Q: The target is an XRE family transcriptional regulator from Brevundimonas.

Target sequence: MCEISRMTQTEICEKSTLAKALKDRVGISTSYAHEIAHGQRTPSLRLAVKIEQVLGIAPARWVSPANDTSPASEAA

Starting antibody Fv, numbered sequentially along each chain: VH: EVQLQQSGPELVKPGASVKISCKTSGYDITKYDMYWVKQSLGKSLEWIGGNNPRKGEITYKQFFKGKATLTVDKSSSTAYMELRSLTSEDSAVYYCARALSRWNPAMGFWGQGTSVTVSS VL: DIVMTQSQKFMSTSVGDRVSVTCKSSQNILRYLAWYQQKPGQSPKALIYSADIRASGVPDHFTGSGSGTDFTLTISNVQSADLAEYFCQQYYSTPGTFGGGTKLEIK

This is the structural model for those sequences.
């Protein structure tokens, strides 16, 4: 895991942690997990629901701009 | 490294206002939610409000509407909370806290806290 | 507002023990739960998010579990540095409410 505290390094750690969780916990491919975590692809609604159940990330997170971090109830 | 540096302790009289600053570094203040939390002596943490700079949205817990005002100065990367009409019940430590990530609104990074003491 | 209840305000334990801190929500919050550690004289620090995911740099003797309404923070092989107050927080709906805290004392 990442230890260095620079702005670019911090963002890399956040995306890497998300990608790892998507791969390991949700069970999608390494490439797909990377693309989702970096905002290059949007999960389907079905996948977004599974991600919520496993990782606690609101589905609305994926249908808004990639950098929206609203609480789950606000996003609805 | 993400850092949140809050302004120093405040000793103020009842009826006054105070404006607490939270200077950020190591990230883009326009990309992450900022929350404010109150901790009174011997009590739990209390959510005051949050600022979503992407949407330009500010949300307050009902009790704090009219008491607290949250603002952000993008040019100085500083978030502010103003507390008005202070009473002894407002004496507490106040924290700013940034969302853990763009995907998770848990409070991942905390300022050091600002002590506000309201005394006559 | 969603009420978060930590039924144990104080817990006393010994180095090397296993301790579990519980948190119950007044409604289903799925996995939208975080745990925070506040050591004496310090600001809170995130330990766990999404009920069971450790934040960066958190030792693996902290384990989160649960979903829905019942959540547990487990501290295995307790160390003296674990002397702190532990808070749960739901972030399912606004306002993101906190539990009352559990103070862990080390004998």
């Amino acid at each position: 895991m990442c230890e260095i505290s620079r702005m670019t390094q911090t963002e890399i750690c956040e995306k890497s942690t998300l990608a790892k969780a998507l791969k390991d916990r949700v069970g999608i491919s390494t490439s797909y997990a990377h693309e989702i975590a970096h905002g290059q692809r949007t999960p389907s609604l079905r996948l977004a629901v599974k991600i919520e159940q496993v990782l606690g990330i609101a589905p609305a997170r994926w249908v808004s701009p990639a950098n929206d971090t609203s609480p789950a109830s606000e996003a609805a | 490294e993400v850092q949140l540096q809050q302004s120093g302790p405040e000793l103020v009289k009842p009826g006054a206002s105070v404006k607490i600053s939270c200077k950020t570094s190591g990230y883009d203040i326009t990309k992450y939610d900022m929350y404010w939390v109150k901790q009174s002596l011997g009590k739990s943490l209390e959510w005051i409000g949050g600022n979503n700079p992407r949407k330009g949205e500010i949300t307050y817990k009902q009790f704090f509407k009219g008491k607290a005002t949250l603002t952000v100065d993008k040019s100085s990367s500083t978030a502010y909370m103003e507390l008005r009409s202070l009473t002894s019940e407002d004496s507490a430590v106040y924290y700013c806290a940034r969302a853990l990530s763009r995907w998770n609104p848990a409070m991942g990074f905390w300022g050091q806290g600002t002590s506000v003491t309201v005394s006559s | 507002d969603i009420v978060m209840t930590q039924s144990q305000k104080f817990m006393s334990t010994s180095v090397g023990d296993r301790v579990s801190v519980t948190c119950k929500s007044s409604q289903n919050i799925l996995r939208y739960l975080a745990w925070y550690q506040q050591k004496p004289g310090q600001s809170p620090k995130a330990l766990i998010y999404s009920a069971d995911i450790r934040a960066s740099g958190v030792p693996d003797h902290f384990t989160g579990s649960g979903s829905g309404t019942d959540f547990t923070l487990t501290i295995s092989n307790v160390q003296s540095a674990d002397l702190a107050e532990y808070f749960c927080q739901q972030y399912y709906s606004t306002p993101g409410t906190f539990g009352g805290g559990t103070k862990l004392e080390i004998k």

Every structure and outcome here comes from prediction, and no affinity has been measured.

What does heavy-chain K55F, in CDR-H2, do?

A: Computed binding goes up. The lysine forms a salt bridge with target D68, while the phenylalanine rests against target P65. The antibody also shifts, so that heavy-chain D33 pairs with target R61, R54 hydrogen-bonds to the backbone of target V63, and V2 meets target T10. The gain may owe more to this repositioning than to the ring itself. This design becomes the current lead.

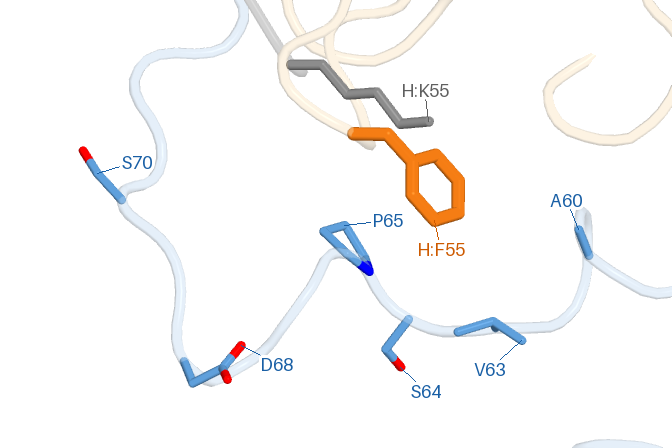
Heavy-chain K55F near target P65 and D68, with the old side chain gray, the new one orange and target residues blue. These views use one predicted model apiece and draw its polar contacts as dashes; the text goes by what most predictions agree on, which may be fewer bonds.

Q: What about light-chain R31A, in CDR-L1?

A: Predicted binding stays about the same. The arginine touches target V54 and hydrogen-bonds to its backbone, but also sits near the like charge of target R25. Alanine gives up all of this and, in a shifted pose, touches target L55. Relief from repulsion may offset the lost bond. The current lead keeps R31.

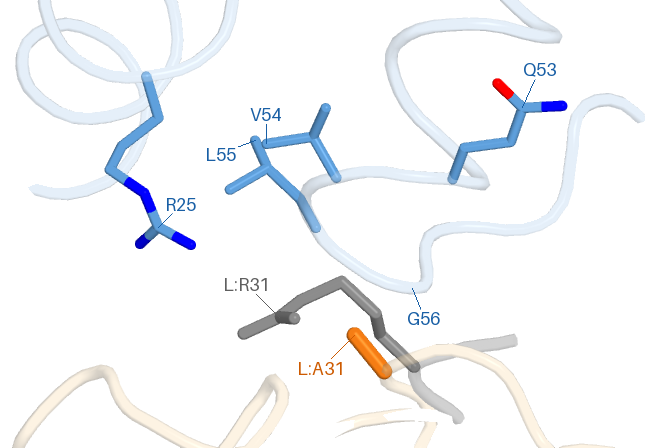
Light-chain R31A beside target R25, V54 and L55.

Q: And the next residue along, with light-chain Y32F?

A: This design is predicted to bind far more weakly. The tyrosine lies against target E52, G56, I57 and A58, hydrogen-bonding to E52 and the A58 backbone. With phenylalanine, the complex has no dependable predicted arrangement, so there are no new contacts to interpret. The hydroxyl may help hold this version of the antibody in place, and the tyrosine stays.

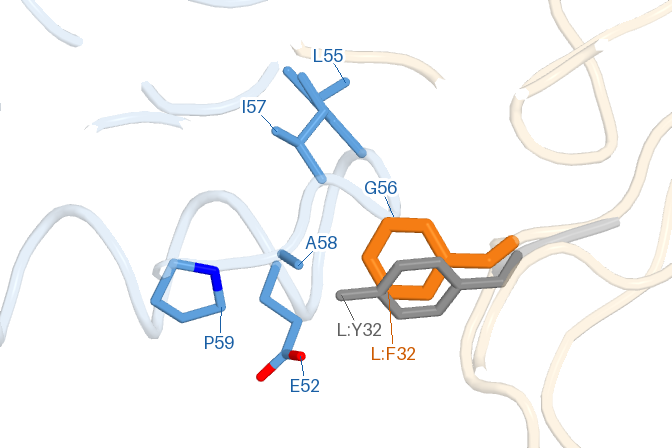
Light-chain Y32F overlaid on the earlier design's pose, near target E52, G56, I57 and A58.

Q: How does heavy-chain N104F, in CDR-H3, fare?

A: Computed binding rises sharply. The asparagine has no lasting contact with the target, whereas phenylalanine reaches target L55 and I57. Covering these nonpolar side chains with a ring is the likely benefit.

The pose moves too. Heavy-chain K31 gains a salt bridge with target E11, and W103 trades contact with target R61 for E14. Less favorably, heavy-chain F109 leaves target T10, and R102 approaches the like charge of target K15. The current lead now carries heavy-chain K55F+N104F.

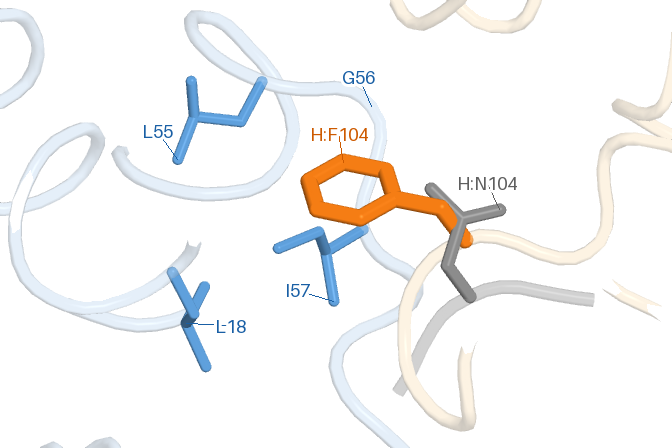
Heavy-chain N104F among target L18, L55 and I57.

Q: What does light-chain Y32F do on this background?

A: Here the swap is predicted to strengthen binding. The tyrosine's hydrogen bonds to target E52 and the A58 backbone disappear, but the phenylalanine ring lies along E52, G56, I57 and A58. Only heavy-chain N104F separates this design from the earlier Y32F design, so perhaps F104 anchors the antibody well enough to make the hydroxyl dispensable. The contacts leave unclear why removing it actually helps. Light-chain F32 joins the current lead.

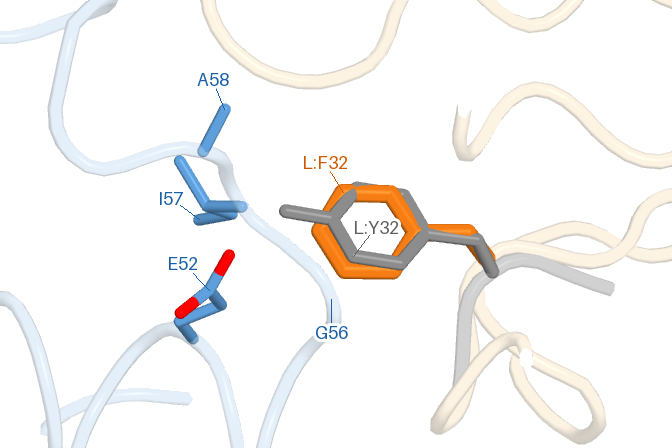
Light-chain Y32F against target E52, G56, I57 and A58.

Q: What happens with heavy-chain W103F, in CDR-H3?

A: There is little change in computed binding. Tryptophan sits against target E14, L18, I57 and W62. Phenylalanine keeps the nonpolar partners and touches R61 in place of E14. Nearby, heavy-chain Y32 loses its hold on target E14, while R102 gains a hydrogen bond to the target R61 backbone and F104 reaches target L18. A smaller aromatic ring seems adequate here, but the current lead retains W103.

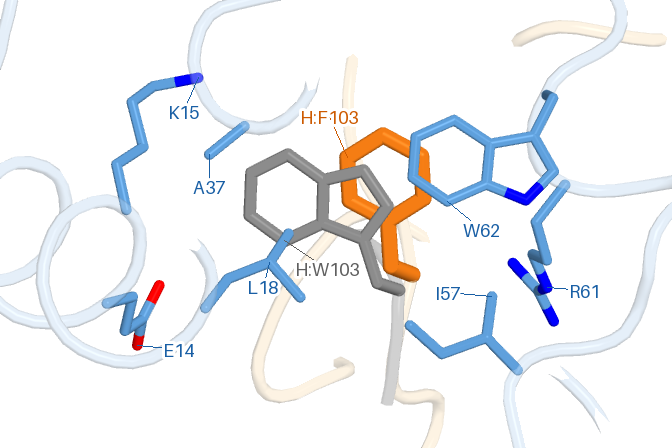
Heavy-chain W103F surrounded by target E14, L18, I57, R61 and W62.

Q: And heavy-chain R54W, in CDR-H2?

A: It is predicted to bind about as tightly as the current lead. The arginine leans on target P65. Tryptophan touches both S64 and P65 and hydrogen-bonds to the V63 backbone, but heavy-chain F55 loses its own contact with P65. One ring appears to take over from its neighbor with no net benefit, and R54 stays.

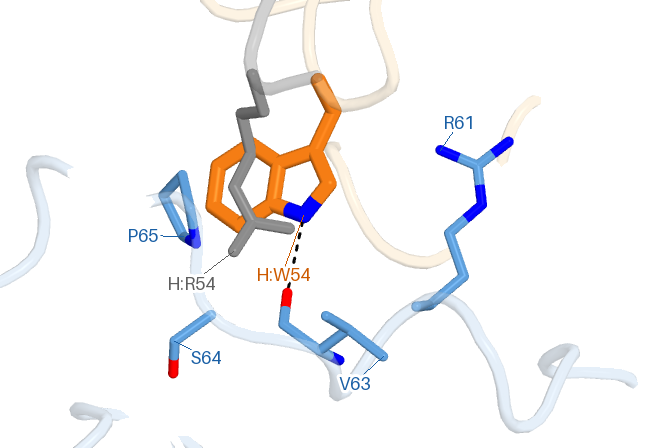
Heavy-chain R54W along target V63, S64 and P65.

Q: What does heavy-chain W103Q do?

A: Computed binding falls steeply. The tryptophan's contacts with target E14, L18, I57 and W62 give way to a prediction too uncertain to place the antibody. Glutamine is smaller, flexible and polar, and probably cannot cover this largely hydrophobic patch as either aromatic ring does. The swap is dropped.

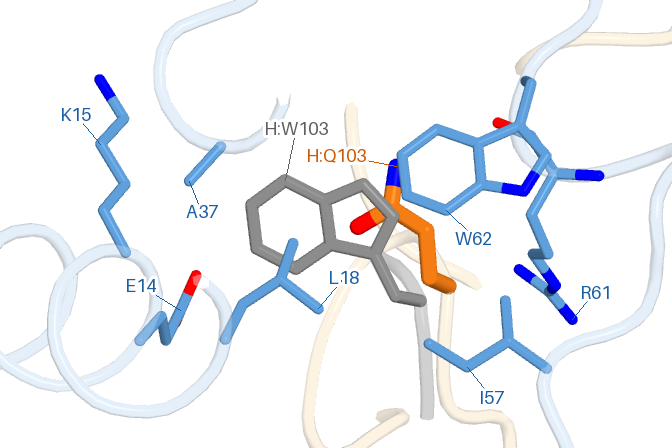
Heavy-chain W103Q overlaid on the earlier design's pose, near target L18, I57 and W62.

Q: How about heavy-chain P105E, also in CDR-H3?

A: This design is predicted to bind more tightly. Proline merely rests against target R61, while glutamate keeps that contact and adds a salt bridge to it. Heavy-chain F104 also picks up target L18. Charge pairing is the simplest explanation, though replacing a rigid proline may also let the loop settle differently. The current lead becomes heavy-chain K55F+N104F+P105E with light-chain Y32F.

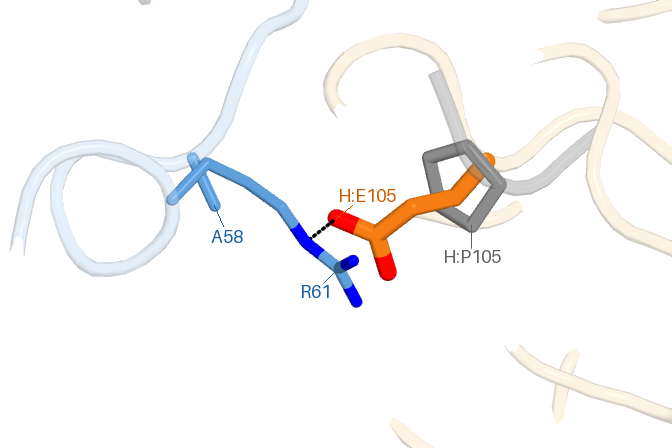
Heavy-chain P105E next to target A58 and R61.

Q: What is the effect of light-chain Y91R, in CDR-L3?

A: The swap is predicted to weaken binding. The tyrosine only grazes target G56, and arginine finds no consistent partner. Light-chain I53 also loses contact with target R25. Such small changes explain little, although the tyrosine might support the surrounding loops in a way that a flexible, charged side chain cannot. Y91 remains.

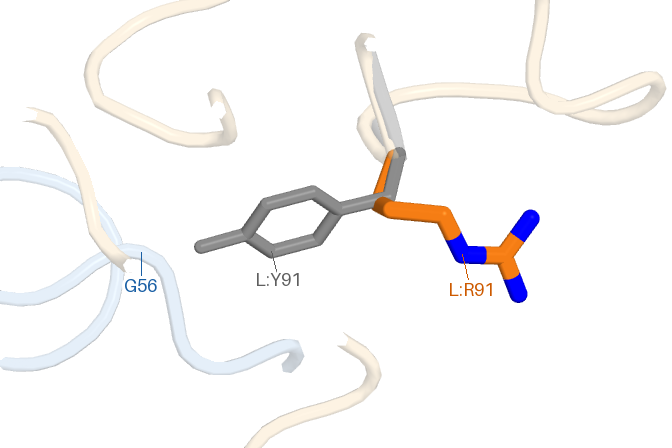
Light-chain Y91R near target G56.

Q: And light-chain I53A, in CDR-L2?

A: Computed binding holds roughly steady. Isoleucine lies against target R25, and alanine falls short of the target, while heavy-chain F104 regains contact with target L55. The I53 contact looks dispensable, so its loss alone probably does not explain the Y91R result. The current lead is unchanged.

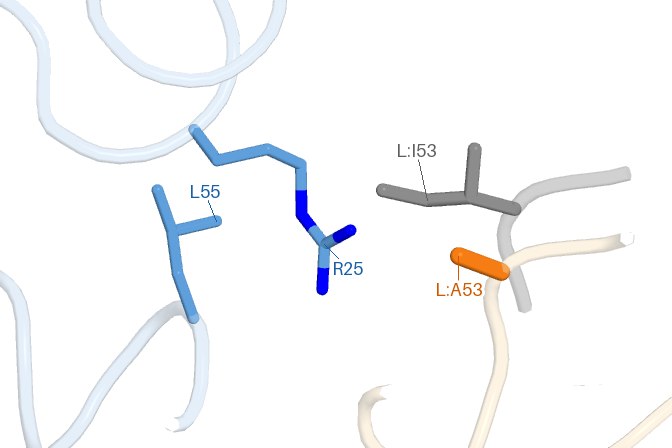
Light-chain I53A near target R25 and L55.

Q: What comes of heavy-chain W103I?

A: The antibody is predicted to bind much more weakly. In the current lead, tryptophan contacts target E14, K15, L18, I57 and W62, but with isoleucine no reliable pose emerges. Since phenylalanine is tolerated and neither glutamine nor isoleucine is, hydrophobicity alone seems insufficient. The site probably needs the breadth and flat face of an aromatic ring. W103 is kept.

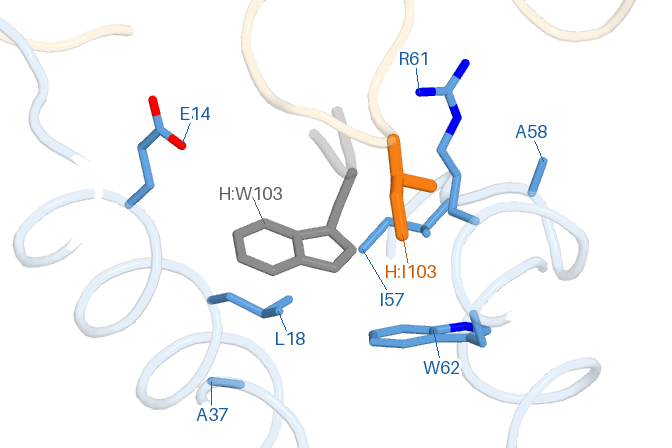
Heavy-chain W103I overlaid on the earlier design's pose, near target L18, I57 and W62.

Q: What about light-chain Y49V, in the framework?

A: Computed binding goes down. The tyrosine just brushes target T17, and valine makes no persistent contact. Heavy-chain F104 also loses target L18, and light-chain I53 loses target R25. With so little direct contact at stake, the effect may be indirect, with the large ring bracing neighboring loops. The current lead keeps Y49.

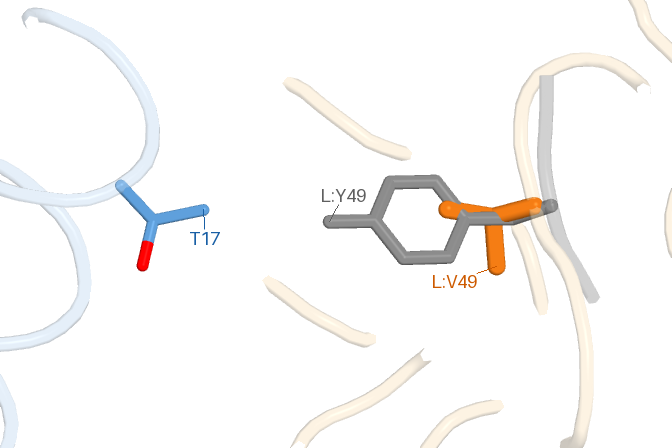
Light-chain Y49V near target T17.

Q: How does light-chain F32E turn out?

A: It is predicted to weaken binding greatly. Phenylalanine spans target E52, G56, I57 and A58. Glutamate still touches E52 and G56, but lets go of I57 and A58 and brings a negative charge close to E52. Repulsion and lost nonpolar contact probably both contribute, and a renewed contact between heavy-chain F104 and target L55 does not compensate. F32 stays.

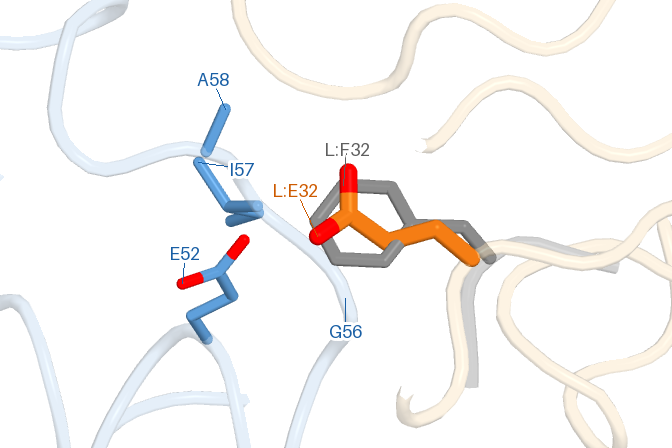
Light-chain F32E beside target E52, G56, I57 and A58.

Q: And heavy-chain F55N?

A: Predicted binding is essentially unchanged. The phenylalanine's contact with target P65 goes, and asparagine forms nothing lasting in its place. The ring therefore seems unnecessary on this background. The earlier gain from K55F may have come from removing the lysine and letting the pose shift. The current lead keeps F55.

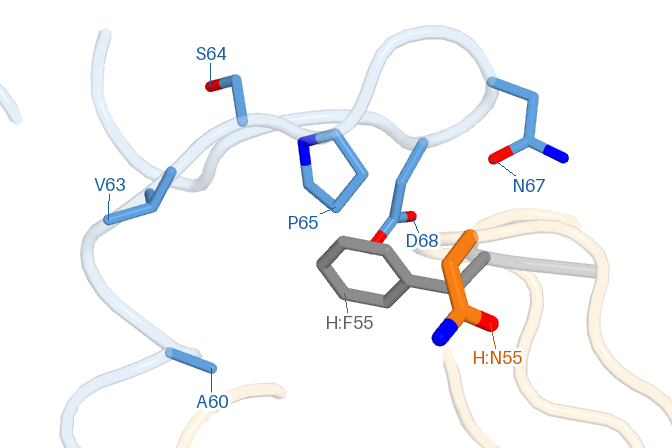
Heavy-chain F55N near target P65 and D68.

Q: What does heavy-chain R54Q do?

A: Computed binding stays about level. Arginine only skims target R61, V63, S64 and P65. Glutamine hydrogen-bonds to R61 and the backbones of A60 and V63, and touches P65. Heavy-chain F55 also meets target A60, and light-chain S50 presses against target L55. As with tryptophan here, extra contacts bring no clear gain, perhaps because the new hydrogen bonds only replace ones to water. The swap is not carried forward.

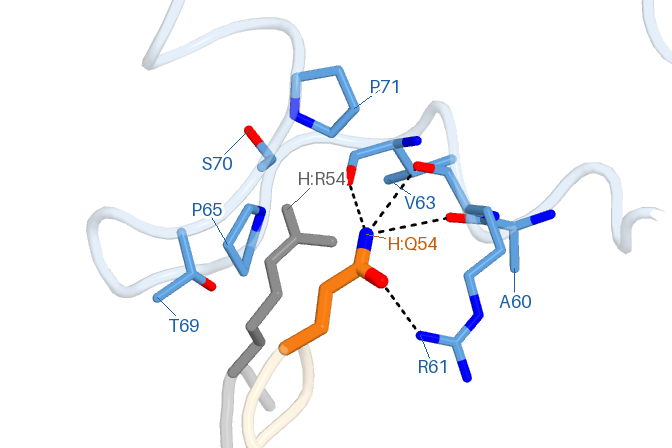
Heavy-chain R54Q beside target A60, R61, V63 and P65.

Q: And light-chain Y92R, in CDR-L3?

A: This design is predicted to bind much like the current lead. The tyrosine makes glancing contact with target E52, and arginine forms no stable contact despite having the opposite charge to E52. Elsewhere, heavy-chain R54 gains a hydrogen bond to the target R61 backbone. Merely placing a complementary charge nearby seems insufficient, and Y92 stays.

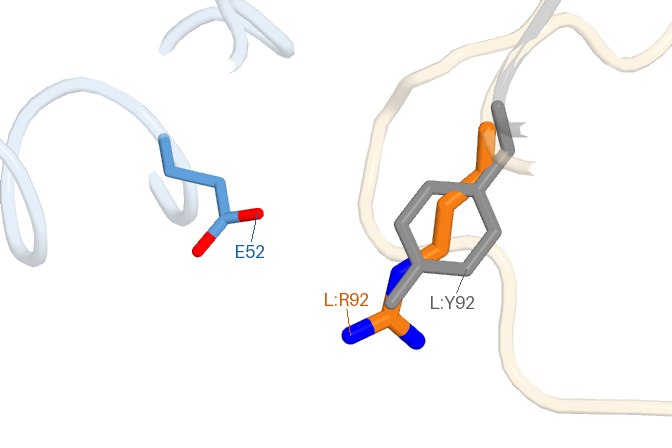
Light-chain Y92R near target E52.

Q: Which design is best overall?

A: The one combining heavy-chain K55F+N104F+P105E with light-chain Y32F. It is predicted to bind far more tightly than the starting antibody, and its interface is modelled with confidence.

Final sequence: VH: EVQLQQSGPELVKPGASVKISCKTSGYDITKYDMYWVKQSLGKSLEWIGGNNPRFGEITYKQFFKGKATLTVDKSSSTAYMELRSLTSEDSAVYYCARALSRWFEAMGFWGQGTSVTVSS VL: DIVMTQSQKFMSTSVGDRVSVTCKSSQNILRFLAWYQQKPGQSPKALIYSADIRASGVPDHFTGSGSGTDFTLTISNVQSADLAEYFCQQYYSTPGTFGGGTKLEIK

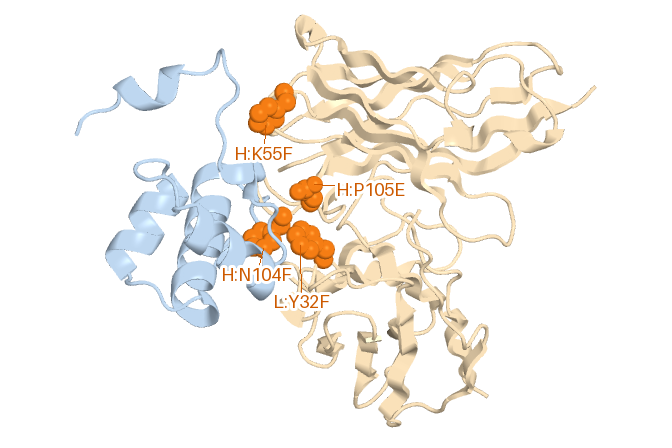
The whole final complex, with the target pale blue, the antibody pale orange and side chains that differ from the start as orange spheres.

Q: So what does this target want from a binder?

A: The predictions favor aromatic rings over the nonpolar surface around target L18, I57 and W62. Heavy-chain position 103 needs tryptophan or phenylalanine, and phenylalanine at 104 extends the coverage. Light-chain position 32 suits a ring along target E52 through A58, with phenylalanine preferred to tyrosine only once heavy-chain F104 is present.

Around that core, they favor an acid at heavy-chain 105 to pair with target R61. The final model also pairs heavy-chain D33 with target R61, K31 with target E11, and R98 with target E14, along with light-chain D52 and target R25, though no swap tests these directly. Heavy-chain 54 and 55 and light-chain 31, 53 and 92 look more forgiving, although lysine at heavy-chain 55 is less favored.

The things to avoid are glutamine or isoleucine at heavy-chain 103, a negative charge at light-chain 32 beside target E52, and swaps such as light-chain Y49V and Y91R, which lower computed binding even though those tyrosines hardly reach the target.